The target is a histidine phosphatase family protein from Robiginitomaculum sp. Its site comprises a largely hydrophobic helix, the flanking loops and a neighbouring arginine-rich patch.

Target sequence: MKAHQTTSKSGAKPGRLVLARHGKPALDRSKWISSKGYYHWWRAYEAGGLMQGSTAPETLREIAAASDVIICSTRRRAIETAYALVPEDQVTQFEVFVEAALPAPPLPLVRFLPSVWDTLSRVLWWLGMSRDEESKAQAETRAFAAVTELERQAQNGQNVLLCAHGWFNRMMRPVLQARNWDCVYDGRDRYWSYRIYEKKP

Starting minibinder: MAKLTPEERRRLFGTPFPPAEIVRDLPLPPELKRAMERHFEAAESGEDVDEAGEELFDIMMKYSEGGLSPEQARAARARLERLAEES

Backbone model:
């Protein structure tokens, strides 16, 4: 008997997908900074982990306990989010789930809070100002690849939890919808929030 | 790395430019401009920041499906480049 030759159930319903946003990063948002300051601030954000003492919400812990597959992006804040939910040896990292770029807008003589720079950067990036970073069009292509990976993980009825990022998780939603995934729970976009998707029959 | 004093920064970089002035004249949909302005206000006050951010994301995703015209995108970029030269 072939112990690992699966009798694949062609047409078997995939497991559910839960796409969670990482917990709160440990970075100061209170200072007015220049465009160059934002460039460095965003890179520190991308390299950084969660605020010390962060704890995952109970509902997300329950979801993690009920999940067969736990995956995350390769960003430290996403990895630490997954590690807050399950033992480290149960987590697989995928680069395809990293956050979309936030290039610093070219405004050298003004100062804004990081949140304001985030908004200006995202709008300009969306308008096509990628500044040597991943473009919107490239991120949209990556969203298709990311959904394909989620579907692979959900094969054989496996329930999947992804720990990743706010904007890129939202970029995957129209792709999921086009592939007949229904968003059955929408926890919006705050830290530790999640959305649950189920494949339509 | 040498730090600039606050007075040196004001002399070199000026006072903070209100972010609402940056978006006012951009050729973007009015709904998007209002959402950006609400997010800027929330960021400065520290109140309702998450709600304003979620509203902005929803509006941007709505226009992402229809897209901004290339003309609107070029005009917005040109405006920001001019502001960068003036600031």
């Amino acid at each position: 008997m072939k112990a690992h030759q699966t009798t694949s159930k062609s047409g078997a319903k995939p497991g559910r997908l839960v796409l969670a946003r990482h917990g709160k990063p440990a970075l100061d948002r209170s200072k007015w900074i220049s465009s160059k300051g934002y460039y460095h601030w965003w890179r520190a954000y991308e390299a950084g982990g969660l605020m010390q003492g962060s704890t995952a919400p109970e509902t997300l812990r329950e979801i993690a306990a009920a999940s067969d597959v736990i995956i995350c992006s390769t960003r430290r804040r996403a990895i630490e989010t997954a590690y807050a939910l399950v033992p480290e040896d149960q987590v697989t990292q995928f680069e395809v789930f990293v956050e979309a770029a936030l290039p610093a807008p070219p405004l050298p003589l003004v100062r804004f809070l990081p949140s304001v720079w985030d908004t200006l950067s995202r709008v300009l990036w969306w308008l096509g100002m990628s500044r040597d970073e991943e473009s919107k069009a490239q991120a949209e292509t990556r969203a298709f690849a990311a959904v394909t990976e989620l579907e692979r993980q959900a094969q054989n009825g496996q329930n999947v939890l992804l720990c990743a990022h706010g904007w890129f998780n939202r970029m995957m939603r129209p792709v999921l919808q086009a592939r007949n995934w229904d968003c059955v729970y929408d926890g919006r976009d705050r830290y530790w929030s999640y959305r649950i998707y189920e494949k339509k029959p | 790395m040498a730090k600039l004093t606050p007075e040196e920064r004001r002399r070199l970089f000026g006072t903070p430019f209100p972010p609402a002035e940056i978006v006012r004249d951009l050729p973007l949909p009015p709904e998007l401009k209002r959402a950006m302005e609400r997010h800027f206000e929330a960021a400065e006050s520290g109140e309702d920041v998450d709600e304003a951010g979620e509203e902005l994301f929803d509006i941007m995703m709505k226009y992402s499906e229809g897209g901004l015209s290339p003309e609107q995108a070029r005009a917005a970029r040109a405006r920001l480049e001019r502001l960068a030269e003036e600031s």

All structures and outcomes here come from computation, and none from measurement. The binder has 87 residues, so higher numbers always belong to the target, and lower ones belong to the binder unless marked otherwise. Initially, binder helix 3 lies against T119, V123 and W126, helix 4 reaches W167 and the arginines, and helix 5 meets L124, L127 and M129.

## Trial 1

Q: Does M36Y/E54K reduce the starting design's predicted affinity?

A: Yes, greatly. M36 in helix 3 rests on T119 and V123, while E54 in helix 4 forms a salt bridge with R188. The variant cannot be placed reliably. Tyrosine may crowd the target helix, and lysine may be repelled by the arginines.

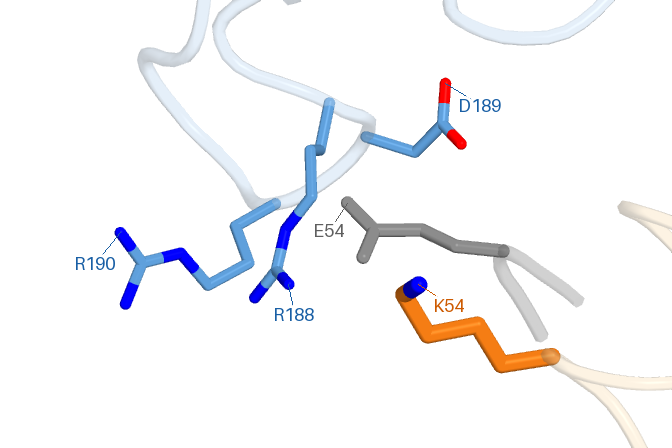
E54K beside target R188, D189 and R190, with the old side chain gray, the new one orange and target residues blue. Each close-up shows one of several predicted models, with close polar atoms joined by dashes; only those that persist from model to model count as bonds in the text.

## Trial 2

Q: What happens to binding with P18T/I22Q/R77K?

A: Predicted binding drops sharply, leaving the starting design as the incumbent. Loop residue P18 has no steady partner, I22 in helix 2 touches F112 and L120, and R77 in helix 5 hydrogen-bonds to the L127 backbone. No trustworthy pose emerges, but polar glutamine in a greasy patch is a plausible cost.

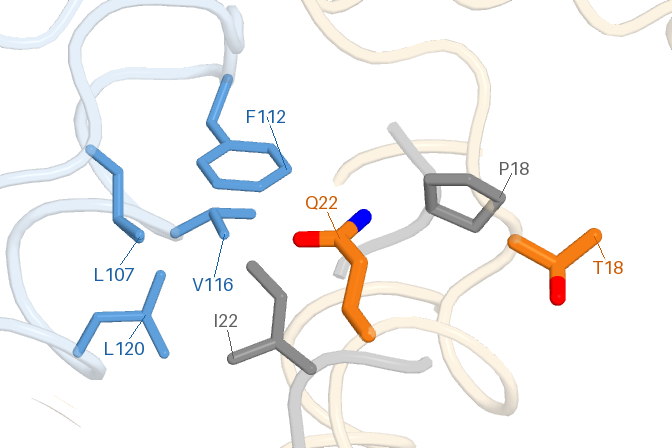
I22Q/P18T laid onto the earlier pose, with target L107, F112, V116 and L120.

## Trial 3

Q: What is the expected outcome of A43D/Y63F relative to the incumbent?

A: Binding is likely impaired. In helix 3, D43 reaches L113 and hydrogen-bonds to target W32, where alanine only grazed the surface. In helix 4, F63 loses tyrosine's contact with W126. That loss, or the cost of partly burying a charge, may outweigh the new bond.

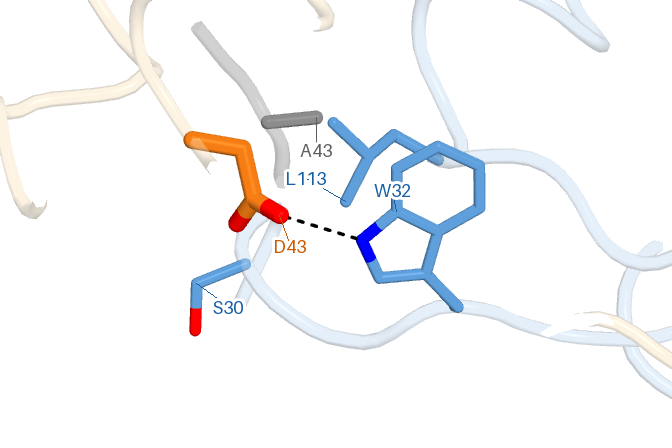
A43D near target S30, W32 and L113, with the old binder laid onto the new pose.

## Trial 4

Q: How does predicted affinity change with M36I/M61F?

A: It rises, and this becomes the incumbent. I36 keeps V123 but gives up T119. In helix 4, F61 retains W167 and R170 and adds M171. A rigid aromatic ring may fill this patch better than flexible methionine, although either mutation could be responsible.

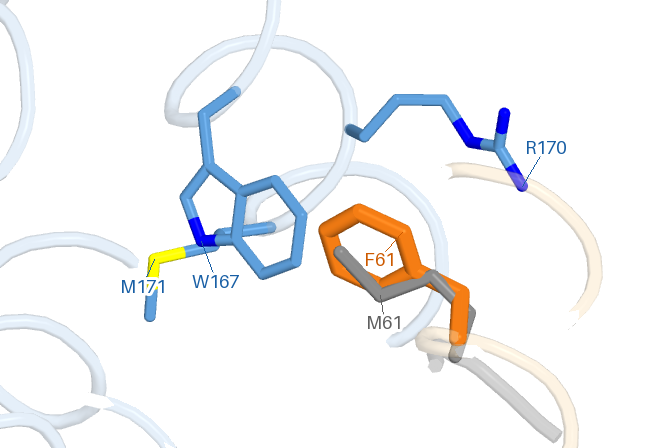
M61F with target W167, R170 and M171.

## Trial 5

Q: How is binding affected by E44D/E51T/Y63W?

A: Negatively, in the prediction. The shorter D44 in helix 3 nearly loses target W32, while T51 in helix 4 gains a hydrogen bond to R190. W63 still meets W126, but binder L32 no longer does, suggesting that the larger ring displaces a neighbour.

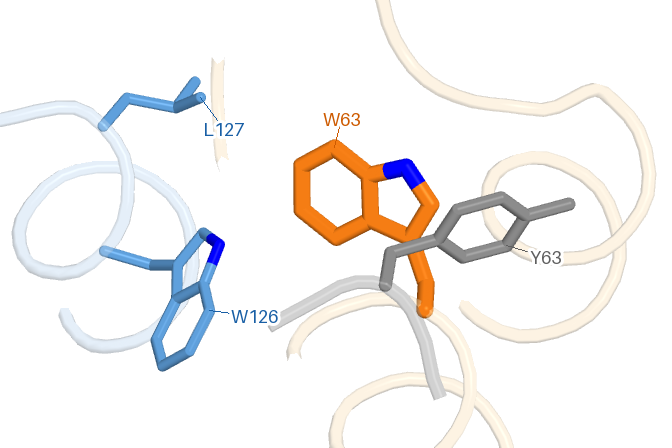
Y63W with target W126 and L127.

## Trial 6

Q: Would M60I/F61Y count as affinity maturation?

A: No, it severely erodes predicted affinity. From helix 4, M60 spans R122, V123, W126 and W167, whereas the shorter, branched isoleucine reaches only W167. Y61 also loses M171. Both mutations appear to thin the central packing.

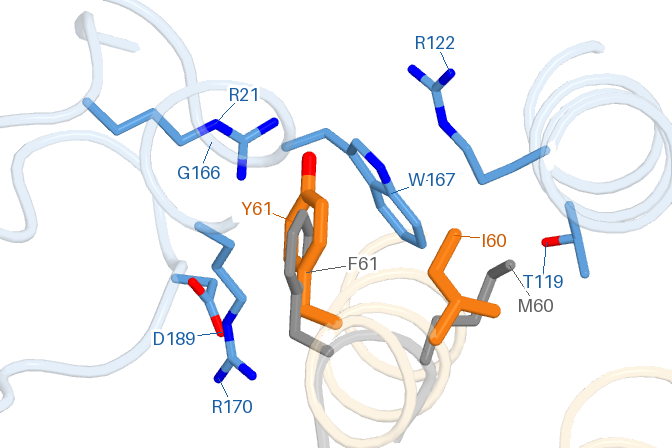
M60I/F61Y near target R122, W167 and R170, with the old binder laid onto the new pose.

## Trial 7

Q: Does F13L/L68F reduce predicted affinity?

A: No, it stays about level, and the incumbent is retained. L13 in helix 1 keeps target W32 but loses R111. Loop residue F68 trades W126 for M129 and a backbone hydrogen bond with L127. The gains and losses may cancel.

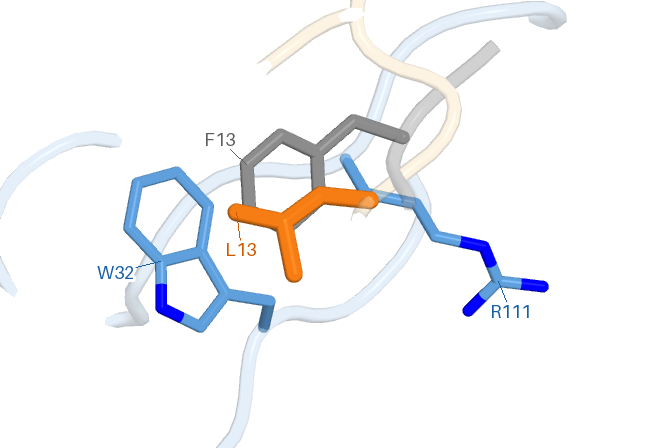
F13L with target W32 and R111.

## Trial 8

Q: What happens to binding if P18D/L80F is introduced?

A: Predicted binding increases, and both mutations carry forward. Position 18 still has no steady partner. F80 in helix 5 touches P106, L107, L124 and M129, just as leucine did. Its larger ring may fill that hydrophobic hollow more fully, but the contacts do not settle the cause.

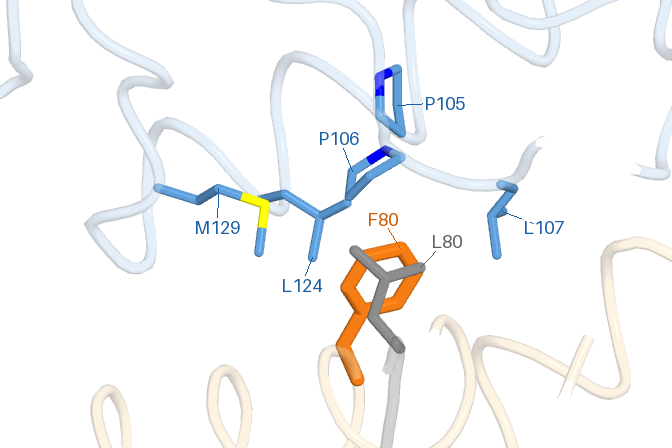
L80F with target P105, P106, L107, L124 and M129.

## Trial 9

Q: How is I36K/D50E expected to compare with the incumbent?

A: Binding is likely much impaired. I36 covers V123, and D50 in helix 4 lies against R190. The variant has no dependable pose. Burying lysine's charge against valine seems more disruptive than lengthening an acid, though neither is tested alone.

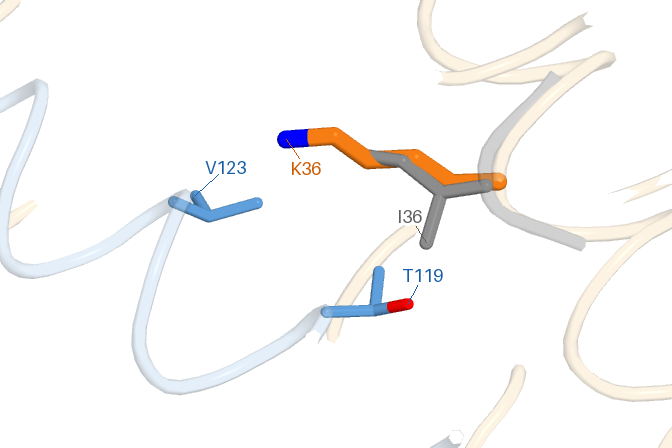
I36K with target T119 and V123.

## Trial 10

Q: What change in predicted affinity follows E54W/A73I?

A: It falls. In the incumbent, E54 hydrogen-bonds to the backbone of D189 and R190 and pairs with R190's charge. Tryptophan touches both residues but loses those polar links, a likely cost. Position 73 in helix 5 meets L127 either way.

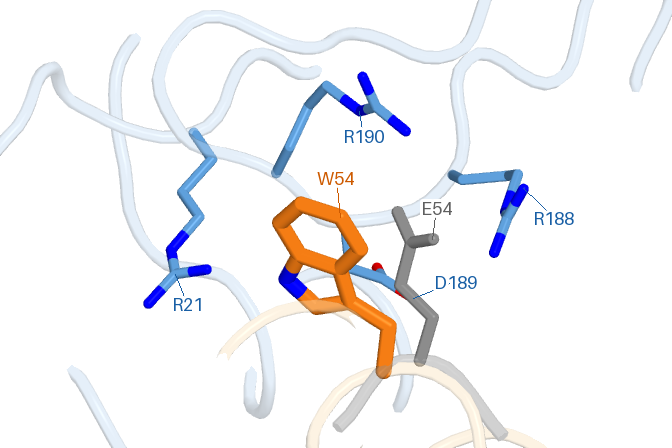
E54W with target R21, R188, D189 and R190.

## Trial 11

Q: How does L32I/A76G affect binding?

A: Negatively, as modelled. I32 in helix 3 keeps leucine's partner, W126, while G76 in helix 5 nearly loses L127. Glycine removes a methyl group and tends to destabilize helices, and either effect could contribute.

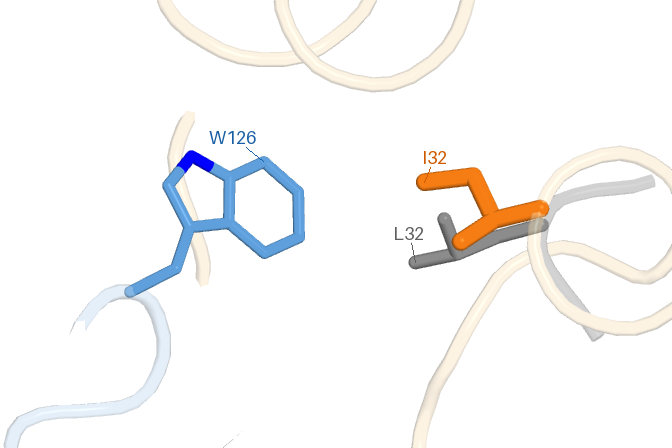
L32I with target W126.

## Trial 12

Q: Would A43I/S87I be an affinity-maturing change?

A: Yes, predicted affinity improves, giving a new incumbent. Both original side chains only brush the target. I43 now sits against S115 and V116, and I87 at the chain's end reaches L107. Added hydrophobic burial at either position may explain the gain.

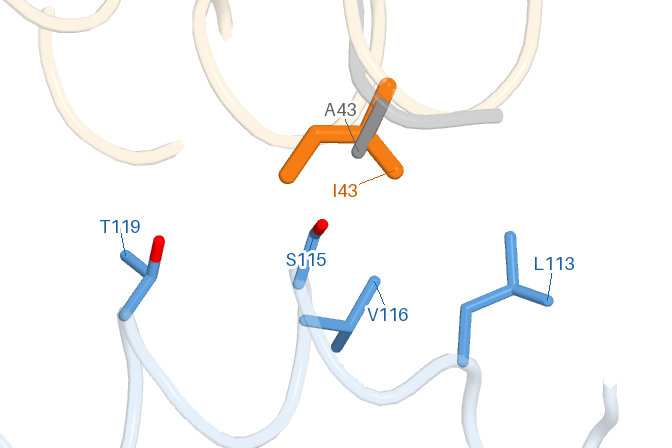
A43I with target L113, S115, V116 and T119.

## Trial 13

Q: Does H39F/I43A reduce predicted affinity?

A: Yes, it does. F39 in helix 3 touches S115 and T119 but cannot reproduce histidine's hydrogen bond to T119. Restoring A43 loosens contact with S115 and V116. Either loss could matter.

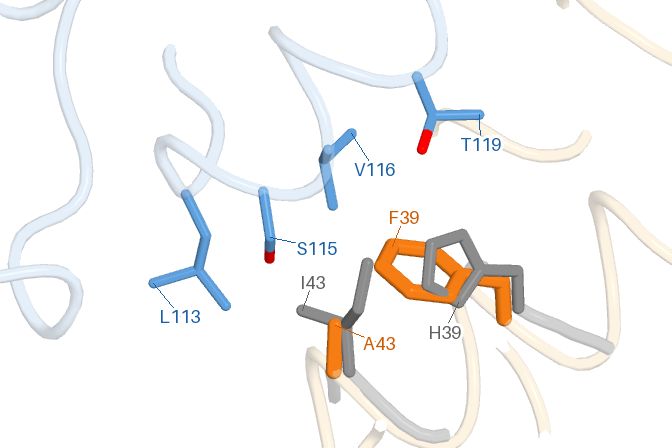
H39F/I43A with target L113, S115, V116 and T119.

## Trial 14

Q: What happens to binding with I22L/P30E/H39F?

A: Predicted binding decreases steeply. L22 keeps L120 but loses F112, and F39 again lacks the bond to T119. Position 30 in helix 3 has no steady partner before or after. Polar links from helix 4 also disappear, suggesting a disturbance across the interface.

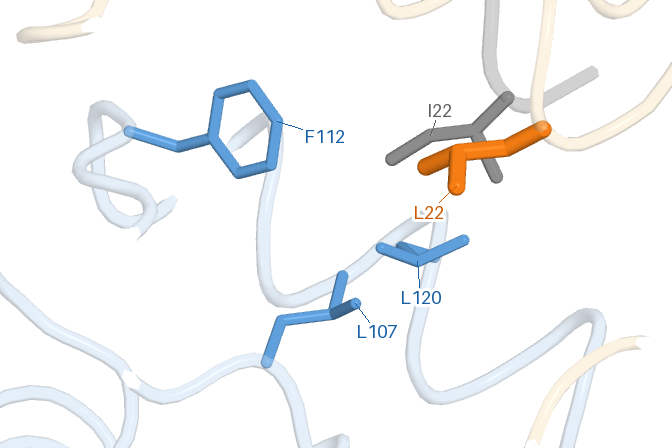
I22L with target L107, F112 and L120.

## Trial 15

Q: What outcome is expected for L28H/I36L against the incumbent?

A: Binding is likely far weaker. Loop residue L28 leans on L127, a contact the more polar histidine loses, and A73 leaves L127 too. L36 still meets V123. Poorer packing around L127 may be responsible, though leucine's different shape could also count.

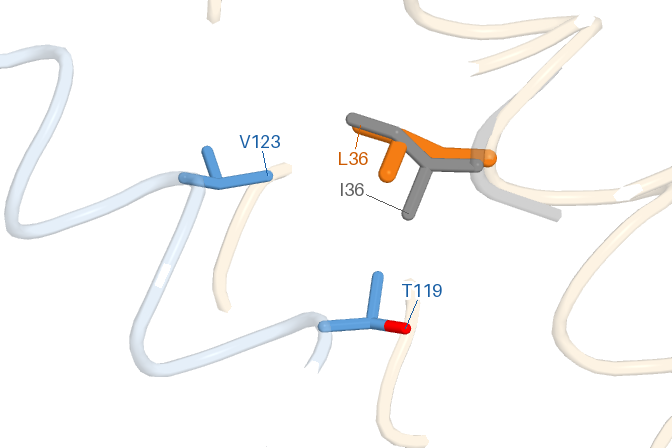
I36L with target T119 and V123.

## Trial 16

Q: How does predicted affinity respond to I22Y/M60Y?

A: It falls a long way. Y22 meets L107 instead of F112 and L120. Y60 keeps methionine's partners and adds a hydrogen bond to the V123 backbone. The bulky rings may fit poorly despite that extra bond.

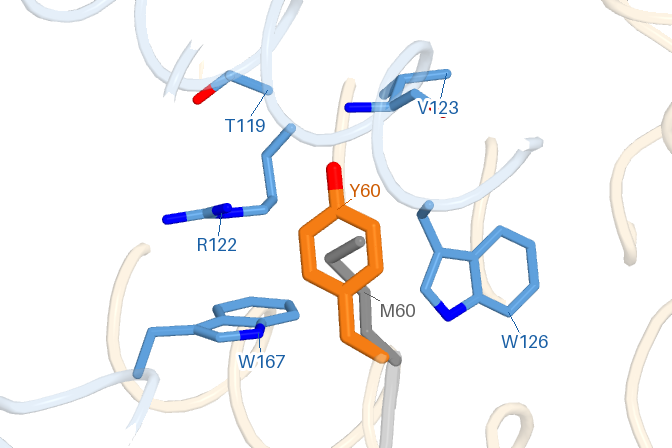
M60Y with target T119, R122, V123, W126 and W167.

## Trial 17

Q: How is binding affected by R9K/R77I/E81K?

A: Positively, in the prediction, and the mutations are kept. K9 in helix 1 loses arginine's faint contact with target W32. In helix 5, I77 gives up the hydrogen bond to L127 but still lies against L127, G128 and M129, while K81 touches M129 as glutamate did. Isoleucine may suit this nonpolar surface, but the contacts offer no clear explanation.

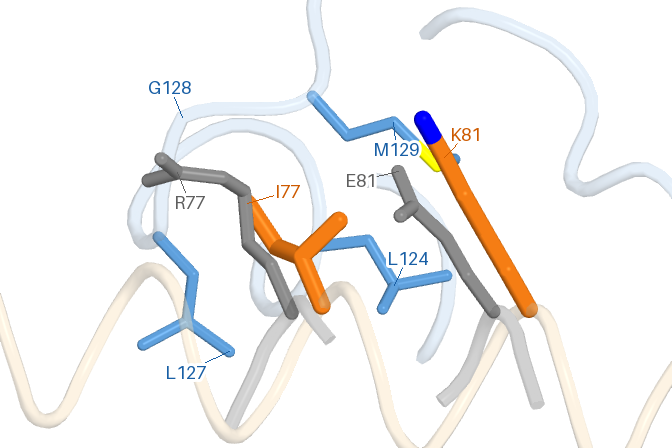
R77I/E81K with target L124, L127, G128 and M129.

## What the target favors

The best design carries R9K/P18D/M36I/A43I/M61F/R77I/L80F/E81K/S87I. Its interface is modelled with confidence, and it is predicted to bind far better than the starting design.

Final sequence: MAKLTPEEKRRLFGTPFDPAEIVRDLPLPPELKRAIERHFEAIESGEDVDEAGEELFDIMFKYSEGGLSPEQARAAIARFKRLAEEI

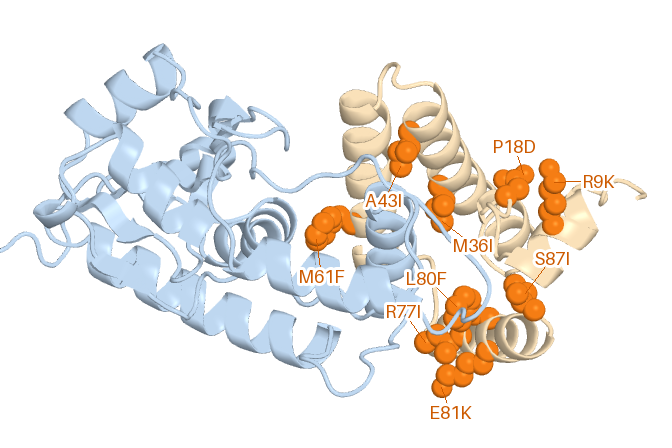
The final complex, with the target pale blue, the binder pale orange and mutated side chains as orange spheres.

Because the mutations come in groups, preferences at single positions are inferences. The predictions favor closely fitted hydrophobic side chains along the target helix and its loops: I22 on F112, I43 on V116, I36 on V123, L32 on W126, L28 and I77 on L127, and F80 by L107 and L124. Around W167, they favor flexible M60 beside aromatic F61.

They also favor keeping certain polar partners: histidine at 39 to bond with T119, and acids at 54 and 58 facing R170, R188 and R190.

The changes to avoid are those seen in designs predicted to be weaker: polar residues at 22 or 28, charge at 36 or 43, tyrosine at 22, 36 or 60, glycine at 76, and loss of the acid at 54. Even conservative swaps such as I22L, I36L, M60I and Y63F appear in weaker designs, so this target seems to want the matching shape as much as hydrophobicity.